# An antibody Fv against a FluMu N-terminal domain-containing protein

The target is a Mu-like prophage FluMu N-terminal domain-containing protein from Roseobacteraceae, possibly just one domain of it: MKLFIQATTPSGTFFRAGRMWTKDGTVVDSDDFTDADAKAIENEPHLKVRTATPAEIAASDVPAAIPTEAEVIDALLSAIPQMADDDFTKAGLPDMGKLRAAVAIDDKLVTPELRDAAMEQLVKGGFKAPLKA

The starting binder is an antibody Fv: VH: EVQLQESGPSLVKPSQTLSLTCSVTGDSVTSITWSWIRKFPGNKLEYMGYITLRGTTGYHPSLKSRISITRDTSKNQYYLQLNSVTTEDTATYYCASLRRDVWGAGTTVTVSS VL: DIVLTQSPATLSVTPGDSVSLSCRASQSVGSDLHWYQQKSHESPRLLIKYASELVSGIPSRFSGSGSGTDFTLSINSVETEDFGMYFCQQRNDYPYTFGGGTKLEIK

Co-folded model of the target and the binder:
């Protein structure tokens, strides 16, 4: 069953069930999710879930545009707070390998510069990186 | 088409501040990450630092105490400032975008008495 | 810092020869290794990105291979315009670093 899932946050992005969702919406197959992840998505107040239209299904076969650096930063802003404590380095930065795995963005576009820009904004907003003993 | 052009002095005395300008055309200085890179005599290349679309900067550890990268969005330019230069700072300086795979022509700066 | 060691330092060849240039990283950089050419009085020109992706407009006689720590730039049938410096660069994590270069010169 093909679903159309949209983030409803003011930022237009929301990380849930192992991926980033956007306000523009994503067509997914419900069979690609575990029962636990499907339930988490269905019950999430920041996600709007419905059956995808035929037009939306057809549009999902068109290759996605390459994201801008601004779009990459926005994805990182949503992903970093969801990362496990062990995914941060001793310096308090997201490990680049773990960060790239946490977003549905080509690894080549997820760069240390954009990680640093996202972290600067998060820390200004009160985010506290996990401390190592 | 993105184009980058460096400008600034060709000669700077030791202990002075080196200031270079990169003029950007064909893209906005606030749309992507921009870099400064230098090439020493003897063909050694060094990535000096960057400024992101959000204004976040990062610097090579050996330069951290002396380097500043800034920008002026109204002029569509970004800048390199390197304080307290020595003869070891003699190099050709490039502005670049690694995302766009574009480099300026470079400007050679000599630090000499 | 990730150190990139290029070998040989100088490679003397006759036009028409085929050559391989080596770049070895001090730790894994995955495929985030890039090759540049720089001729006298020019800015660096990107040839190969991400170890093996030929840049649009670069002649097909250039190719790249490798992953992790060991990388090779190959030039099949060197032409006179190919003489100059060749640098590898890693972008796996900051600070980004360059190799010391290989000079390709006419024999």
């Amino acid at each position: 069953m093909k679903l159309f899932i949209q983030a409803t946050t003011p930022s237009g992005t929301f990380f849930r069930a192992g991926r980033m969702w956007t306000k523009d919406g994503t067509v997914v197959d419900s069979d690609d999710f575990t029962d636990a992840d499907a339930k988490a998505i269905e019950n999430e107040p920041h996600l709007k879930v419905r059956t995808a239209t035929p037009a939306e299904i057809a549009a999902s076969d068109v290759p996605a545009a390459i994201p801008t650096e601004a779009e990459v930063i926005d994805a990182l802003l949503s992903a970093i707070p969801q990362m496990a404590d062990d995914d941060f380095t001793k310096a308090g930065l997201p490990d680049m390998g773990k960060l790239r795995a946490a977003v549905a963005i080509d690894d080549k576009l997820v760069t240390p510069e954009l990680r640093d820009a996202a972290m600067e904004q998060l820390v200004k907003g009160g985010f506290k990186a996990p401390l190592k003993a | 088409e993105v184009q980058l052009q460096e400008s600034g002095p060709s000669l700077v005395k030791p202990s002075q501040t080196l200031s270079l300008t990169c003029s950007v055309t064909g893209d906005s200085v606030t749309s992507i990450t921009w870099s400064w890179i230098r090439k020493f005599p003897g063909n050694k290349l060094e990535y000096m630092g960057y400024i992101t679309l959000r204004g976040t900067t990062g610097y090579h550890p050996s330069l951290k105490s002396r380097i500043s990268i800034t920008r002026d969005t109204s002029k569509n330019q970004y800048y390199l400032q390197l304080n307290s230069v020595t003869t070891e700072d003699t190099a050709t300086y490039y502005c670049a975008s690694l995302r766009r795979d574009v480099w300026g022509a470079g400007t050679t700066v000599t630090v000499s008495s | 810092d990730i150190v990139l060691t290029q070998s040989p330092a100088t490679l003397s060849v006759t036009p028409g020869d085929s050559v391989s240039l080596s770049c070895r990283a001090s730790q894994s950089v995955g495929s985030d290794l890039h090759w540049y050419q720089q001729k006298s009085h020019e800015s660096p020109r990107l040839l190969i990105k991400y170890a093996s992706e030929l840049v649009s407009g670069i002649p097909s006689r250039f190719s790249g291979s490798g992953s992790g720590t060991d990388f090779t730039l190959s030039i099949n049938s060197v032409e006179t315009e190919d003489f100059g410096m060749y640098f590898c660069q890693q972008r796996n994590d900051y600070p980004y670093t360059f190799g010391g270069g290989t000079k390709l010169e006419i024999k």

The site is mostly helical. The VH chain faces an acidic surface that includes target Glu69, Glu113, Asp116 and Glu120, interspersed with the nonpolar Ala70, Ile73 and Ala117. The VL chain faces a more basic region around target Arg100, Lys108 and Arg115.

Binder residues are labelled VH or VL, and numbering runs sequentially along each chain rather than following an antibody scheme. Every structure and every change in binding described here is a computational estimate, not a measurement. Each design is built on the current lead, which at first is the starting Fv.

## The VH loops around target Glu69

The first design swaps VH leucine 53 to arginine and VH arginine 99 to glycine. The leucine rests against target Glu69, Ala70 and Ile73, while the arginine forms a salt bridge with target Glu69 and a hydrogen bond to the backbone of target Pro67. Once these swaps are introduced, the predicted interaction weakens sharply. The model cannot place this variant reliably, so its contacts are unknown. Losing the salt bridge and putting a charge on a partly nonpolar patch could both contribute.

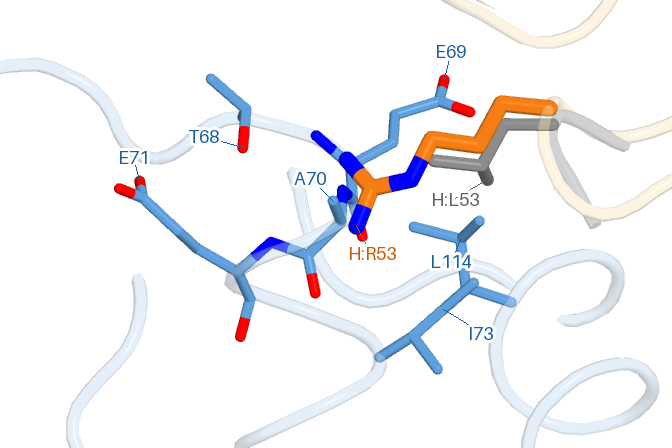
VH leucine 53 (gray) to arginine (orange), overlaid on the lead's pose, with target residues including Glu69, Ala70 and Ile73 in blue. Here and below, any dashes link polar atoms that lie close in one sampled model; some don't hold up in repeat predictions, and the text doesn't count them.

The next design combines VH isoleucine 32 to tyrosine, VH tyrosine 50 to threonine, VH threonine 56 to tryptophan and VL tyrosine 96 to phenylalanine. The isoleucine touches target Glu69, and the others hydrogen-bond to target Asp116, Glu120 and Glu113, respectively. This variant's predicted affinity sinks far below the current lead's. No dependable structure emerges. Disrupted hydrogen bonding to the acidic helix is a plausible cause, but no single swap can be blamed.

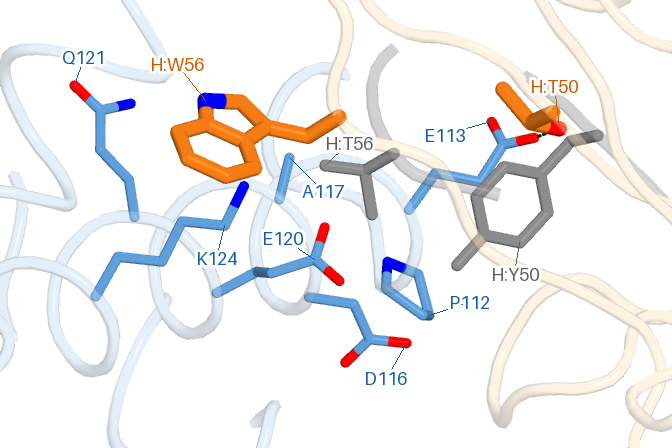
VH threonine 56 to tryptophan and VH tyrosine 50 to threonine, near target Glu113, Asp116 and Glu120.

VH leucine 53 to tryptophan, made alone, revisits the contact with target Glu69, Ala70 and Ile73. With this swap, modelled binding suffers badly. The ring's position is uncertain, but since tryptophan is also hydrophobic, the likely problem is size or shape.

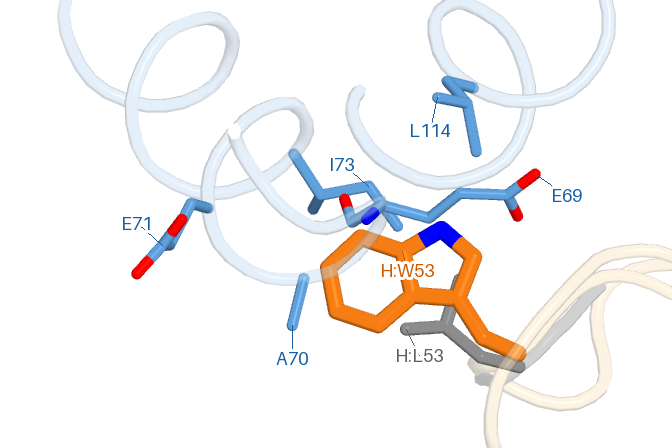
VH leucine 53 to tryptophan, overlaid on the lead's pose beside target Glu69, Ala70 and Ile73.

VH isoleucine 32 to arginine puts a positive charge where a nonpolar side chain leans on target Glu69. Against the current lead, computed affinity is lower. There is no trustworthy pose to show a salt bridge. Opposite charges need suitable geometry to repay the cost of shedding water, and this position may not offer it.

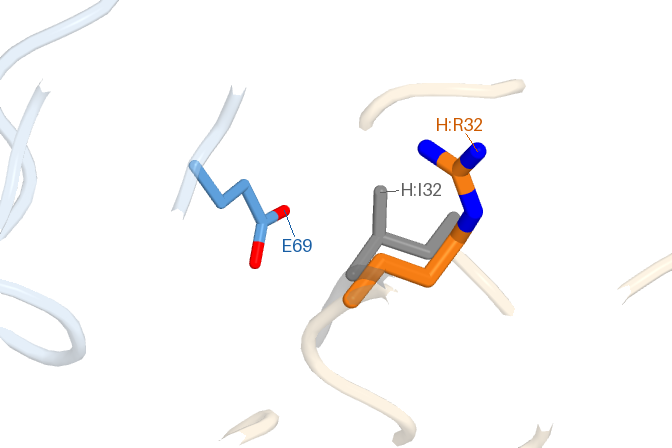
VH isoleucine 32 to arginine, beside target Glu69.

VH threonine 33 to tyrosine changes a residue that touches target Glu113 and hydrogen-bonds to target Glu69 through both backbone and side chain. Once the tyrosine is in, the modelled interaction weakens. Its contacts are unresolved, but a hydroxyl at the far end of a ring is unlikely to replace one held close to the backbone.

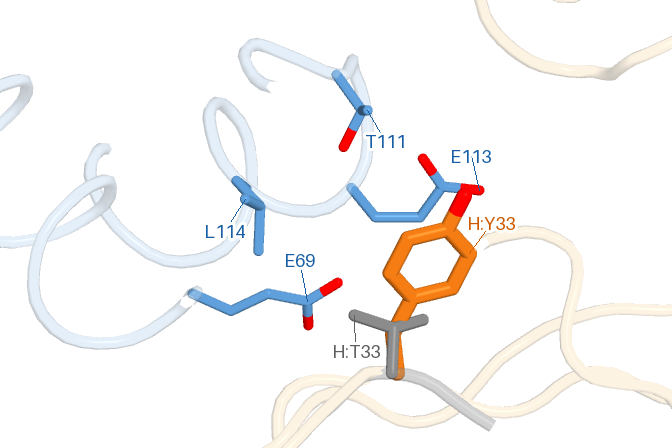
VH threonine 33 to tyrosine, with target Glu69, Thr111, Glu113 and Leu114.

Another design joins VH isoleucine 32 to leucine, VH threonine 33 to glycine, VH arginine 99 to glycine and VL tyrosine 94 to phenylalanine. The original VH residues all engage target Glu69, while the VL tyrosine grazes target Pro112. The variant's expected affinity falls far below the current lead's, and its placement is uncertain. The glycines remove side chains that hold target Glu69 and may loosen the loops, though their effect cannot be separated from that of the other swaps.

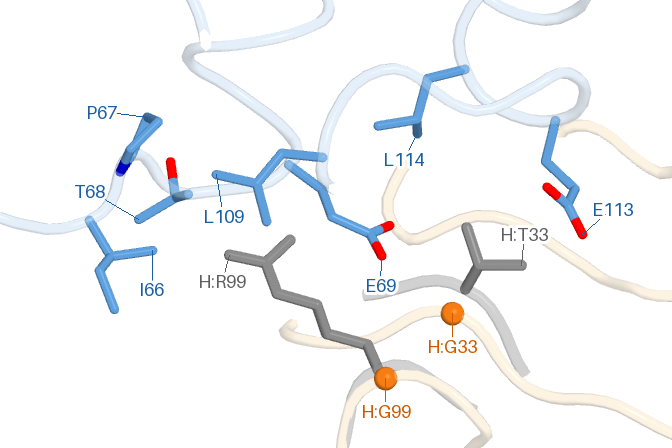
VH arginine 99 and VH threonine 33, each to glycine, overlaid on the lead's pose near target Pro67, Glu69 and Glu113.

## CDR-H2 and the helix bearing target Asp116

Still working from the starting Fv, the next design swaps VH arginine 54 to phenylalanine and VH threonine 56 to asparagine. On the target, the arginine touches Ile73, pairs with Asp74 and hydrogen-bonds to Gln121. The threonine lies against target Asp116, Ala117 and Glu120, hydrogen-bonding to the last. For this pair, predicted binding suffers greatly. Without a reliable pose, disturbed polar contacts at either position remain only a possible explanation.

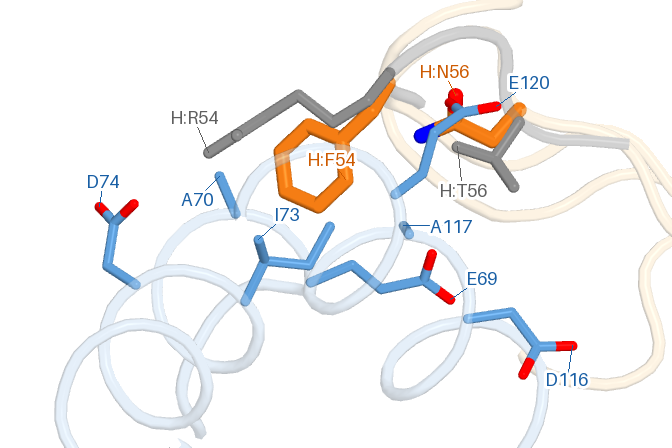
VH arginine 54 to phenylalanine and VH threonine 56 to asparagine, overlaid on the lead's pose near target Ile73, Asp74 and Glu120.

VH tyrosine 50 to arginine replaces a ring that lies against target Glu113 and offers its hydroxyl to target Asp116. Predicted affinity is much lower than the current lead's. The model settles on no clear arrangement, but charge appears to be a poor substitute for the ring's flat surface and fixed reach.

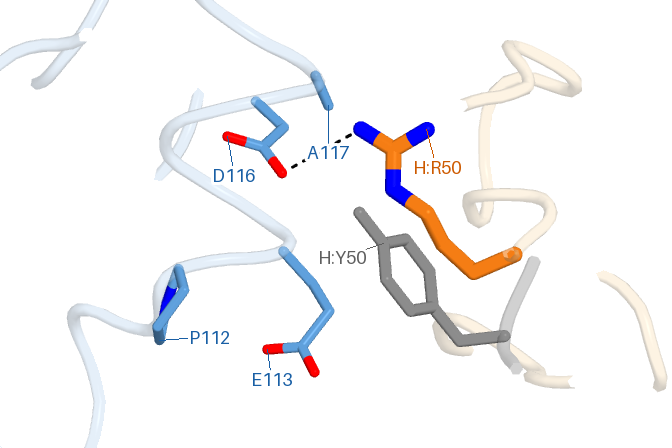
VH tyrosine 50 to arginine, with target Pro112, Glu113, Asp116 and Ala117.

VH tyrosine 50 to threonine and VH threonine 56 to asparagine together alter the hydrogen-bond partners of target Asp116 and Glu120. Once both are introduced, the computed interaction weakens. New contacts cannot be assigned. Both replacements can form hydrogen bonds, so the difficulty may lie in reach and orientation.

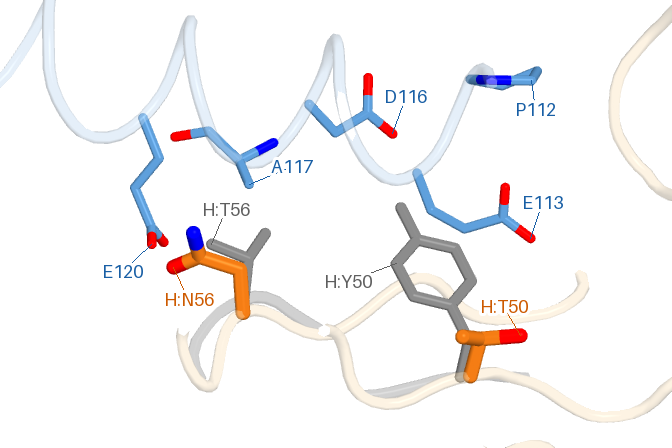
VH threonine 56 to asparagine and VH tyrosine 50 to threonine, overlaid on the lead's pose near target Glu113, Asp116 and Glu120.

VH threonine 56 to asparagine next comes with VL tyrosine 50 to aspartate. The threonine bonds to target Glu120, and this tyrosine rests on target Lys108. The variant's modelled affinity drops below the current lead's, with no convincing pose. Aspartate could attract the lysine but gives up the ring's packing surface. The asparagine is never tested alone, so its share is unknown.

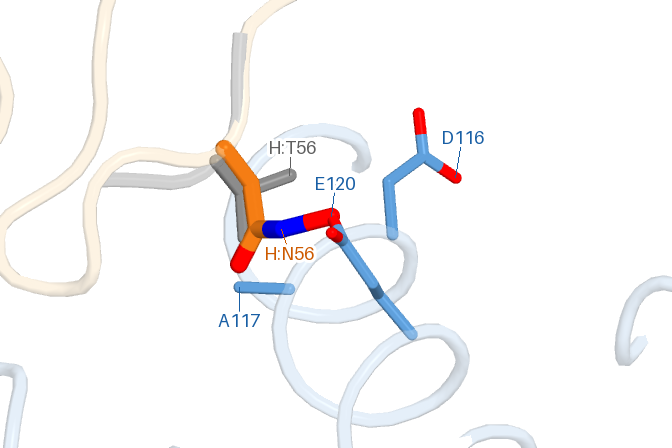
VH threonine 56 to asparagine, with target Asp116, Ala117 and Glu120.

VH threonine 56 to arginine changes only the residue nestled against target Asp116, Ala117 and Glu120. Here, computed binding suffers heavily. The geometry is undetermined, but a short side chain probably fits against this helix in a way that a long one cannot, even with a complementary charge.

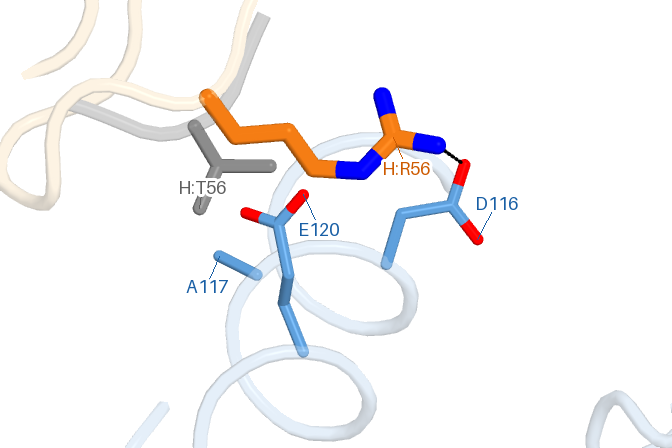
VH threonine 56 to arginine, with target Asp116, Ala117 and Glu120.

## The VL loops and the edges of the site

With the starting Fv still the current lead, the next design swaps VL aspartate 32 to tyrosine and VL tyrosine 50 to tryptophan. The aspartate forms a salt bridge with target Arg100, and the tyrosine contacts target Lys108. Predicted affinity is much higher, and this design becomes the current lead.

VL Tyr32 now lies against target Arg100 and Asp107, VL Trp50 keeps the contact with target Lys108, and VL Tyr94 settles onto target Pro112. Aromatic rings pack well along arginine and lysine side chains, which may outweigh the lost salt bridge. Removing a negative charge near target Asp107 could also help. The credit belongs to the pair.

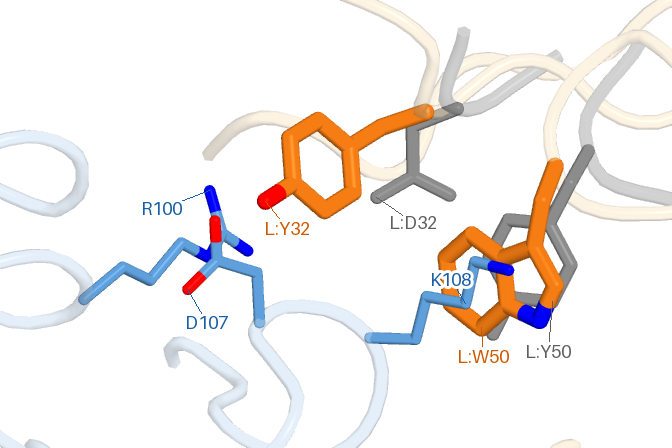
VL aspartate 32 to tyrosine and VL tyrosine 50 to tryptophan, with target Arg100, Asp107 and Lys108.

On that lead, VL asparagine 92 to tyrosine changes a residue whose backbone hydrogen-bonds to target Arg100. Once this swap is introduced, the predicted interaction strengthens, and the swap is carried forward. The backbone bond persists, and neighbouring VL Asp93 now touches target Met96. The ring gains no clear contact of its own, so the benefit may be indirect, perhaps through the shape of the loop.

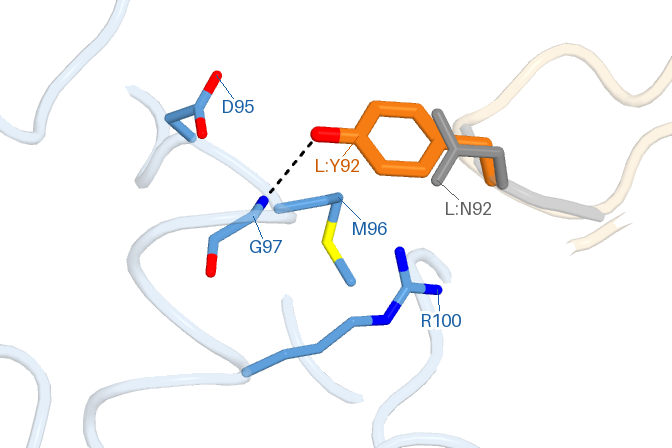
VL asparagine 92 to tyrosine, near target Met96, Gly97 and Arg100.

The next design adds VH serine 31 to asparagine, VH isoleucine 32 to valine, VH arginine 54 to threonine and VL serine 31 to lysine. The VH serine only brushes target Glu69, the isoleucine packs against it, and the arginine engages target Ile73, Asp74 and Gln121. The VL serine has no consistent partner. This variant's computed affinity rises above the current lead's, so all four swaps are kept.

VL Lys31 forms a salt bridge with target Asp107 and packs against target Lys108, despite their like charges. VH Asn31 and VH Val32 behave much like their predecessors, and VH Arg99 adds packing against target Glu69. VH Thr54 gives up the arginine's polar bonds and merely skims target Ile73 and Ala117, while VL Tyr32 loses a hydrogen bond it made to target Arg100 in the preceding lead. The new salt bridge may help offset these losses, but no design isolates it.

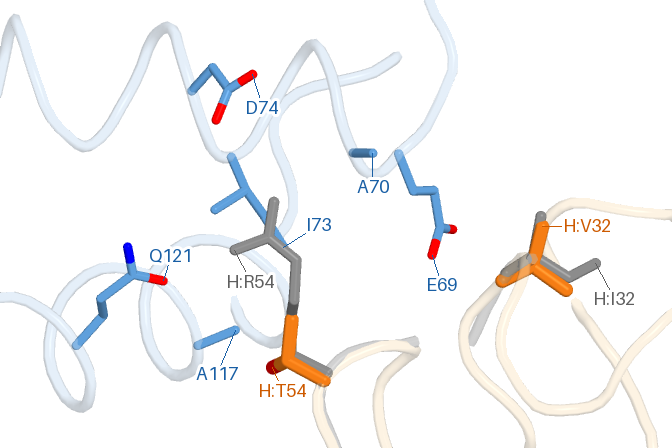
VH arginine 54 to threonine and VH isoleucine 32 to valine, with target Glu69, Ile73, Asp74 and Gln121.

## The whole interface

This last design is the best overall and is predicted to bind far better than the starting Fv: VH: EVQLQESGPSLVKPSQTLSLTCSVTGDSVTNVTWSWIRKFPGNKLEYMGYITLTGTTGYHPSLKSRISITRDTSKNQYYLQLNSVTTEDTATYYCASLRRDVWGAGTTVTVSS VL: DIVLTQSPATLSVTPGDSVSLSCRASQSVGKYLHWYQQKSHESPRLLIKWASELVSGIPSRFSGSGSGTDFTLSINSVETEDFGMYFCQQRYDYPYTFGGGTKLEIK

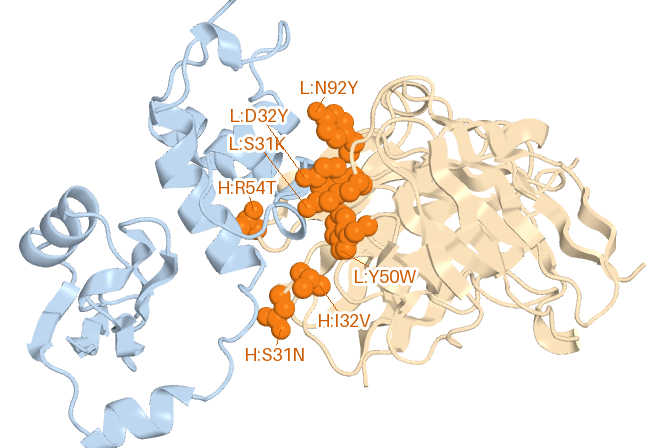
The final complex, with the target in pale blue, the binder in pale orange and side chains that differ from the start as orange spheres.

On the acidic surface, the predictions favor keeping a closely fitted core. VH Thr33 and VH Arg99 hold target Glu69, with a branched aliphatic residue beside them at VH 32, and VH Leu53 covers target Ala70 and Ile73. VL Tyr96, VH Tyr50 and the compact VH Thr56 supply hydroxyls to target Glu113, Asp116 and Glu120, respectively. The evidence for VH Arg99 and VL Tyr96 comes only from contacts and combined swaps. VH Arg54 can give way to threonine, at least alongside the accompanying changes.

On the more basic surface, the predictions favor aromatic rings at VL 32 and VL 50 together, against target Arg100 and Lys108, plus tyrosine at VL 92. They also accommodate lysine at VL 31 beside target Asp107, while VL Glu53 and VL Asp93 retain salt bridges to target Lys108 and Arg115.

The predictions argue against bulky rings at VH 33 or VH 53, and against putting arginine at VH 32, VH 50 or VH 56 simply because the target is acidic nearby. At those positions, they favor fit over added charge.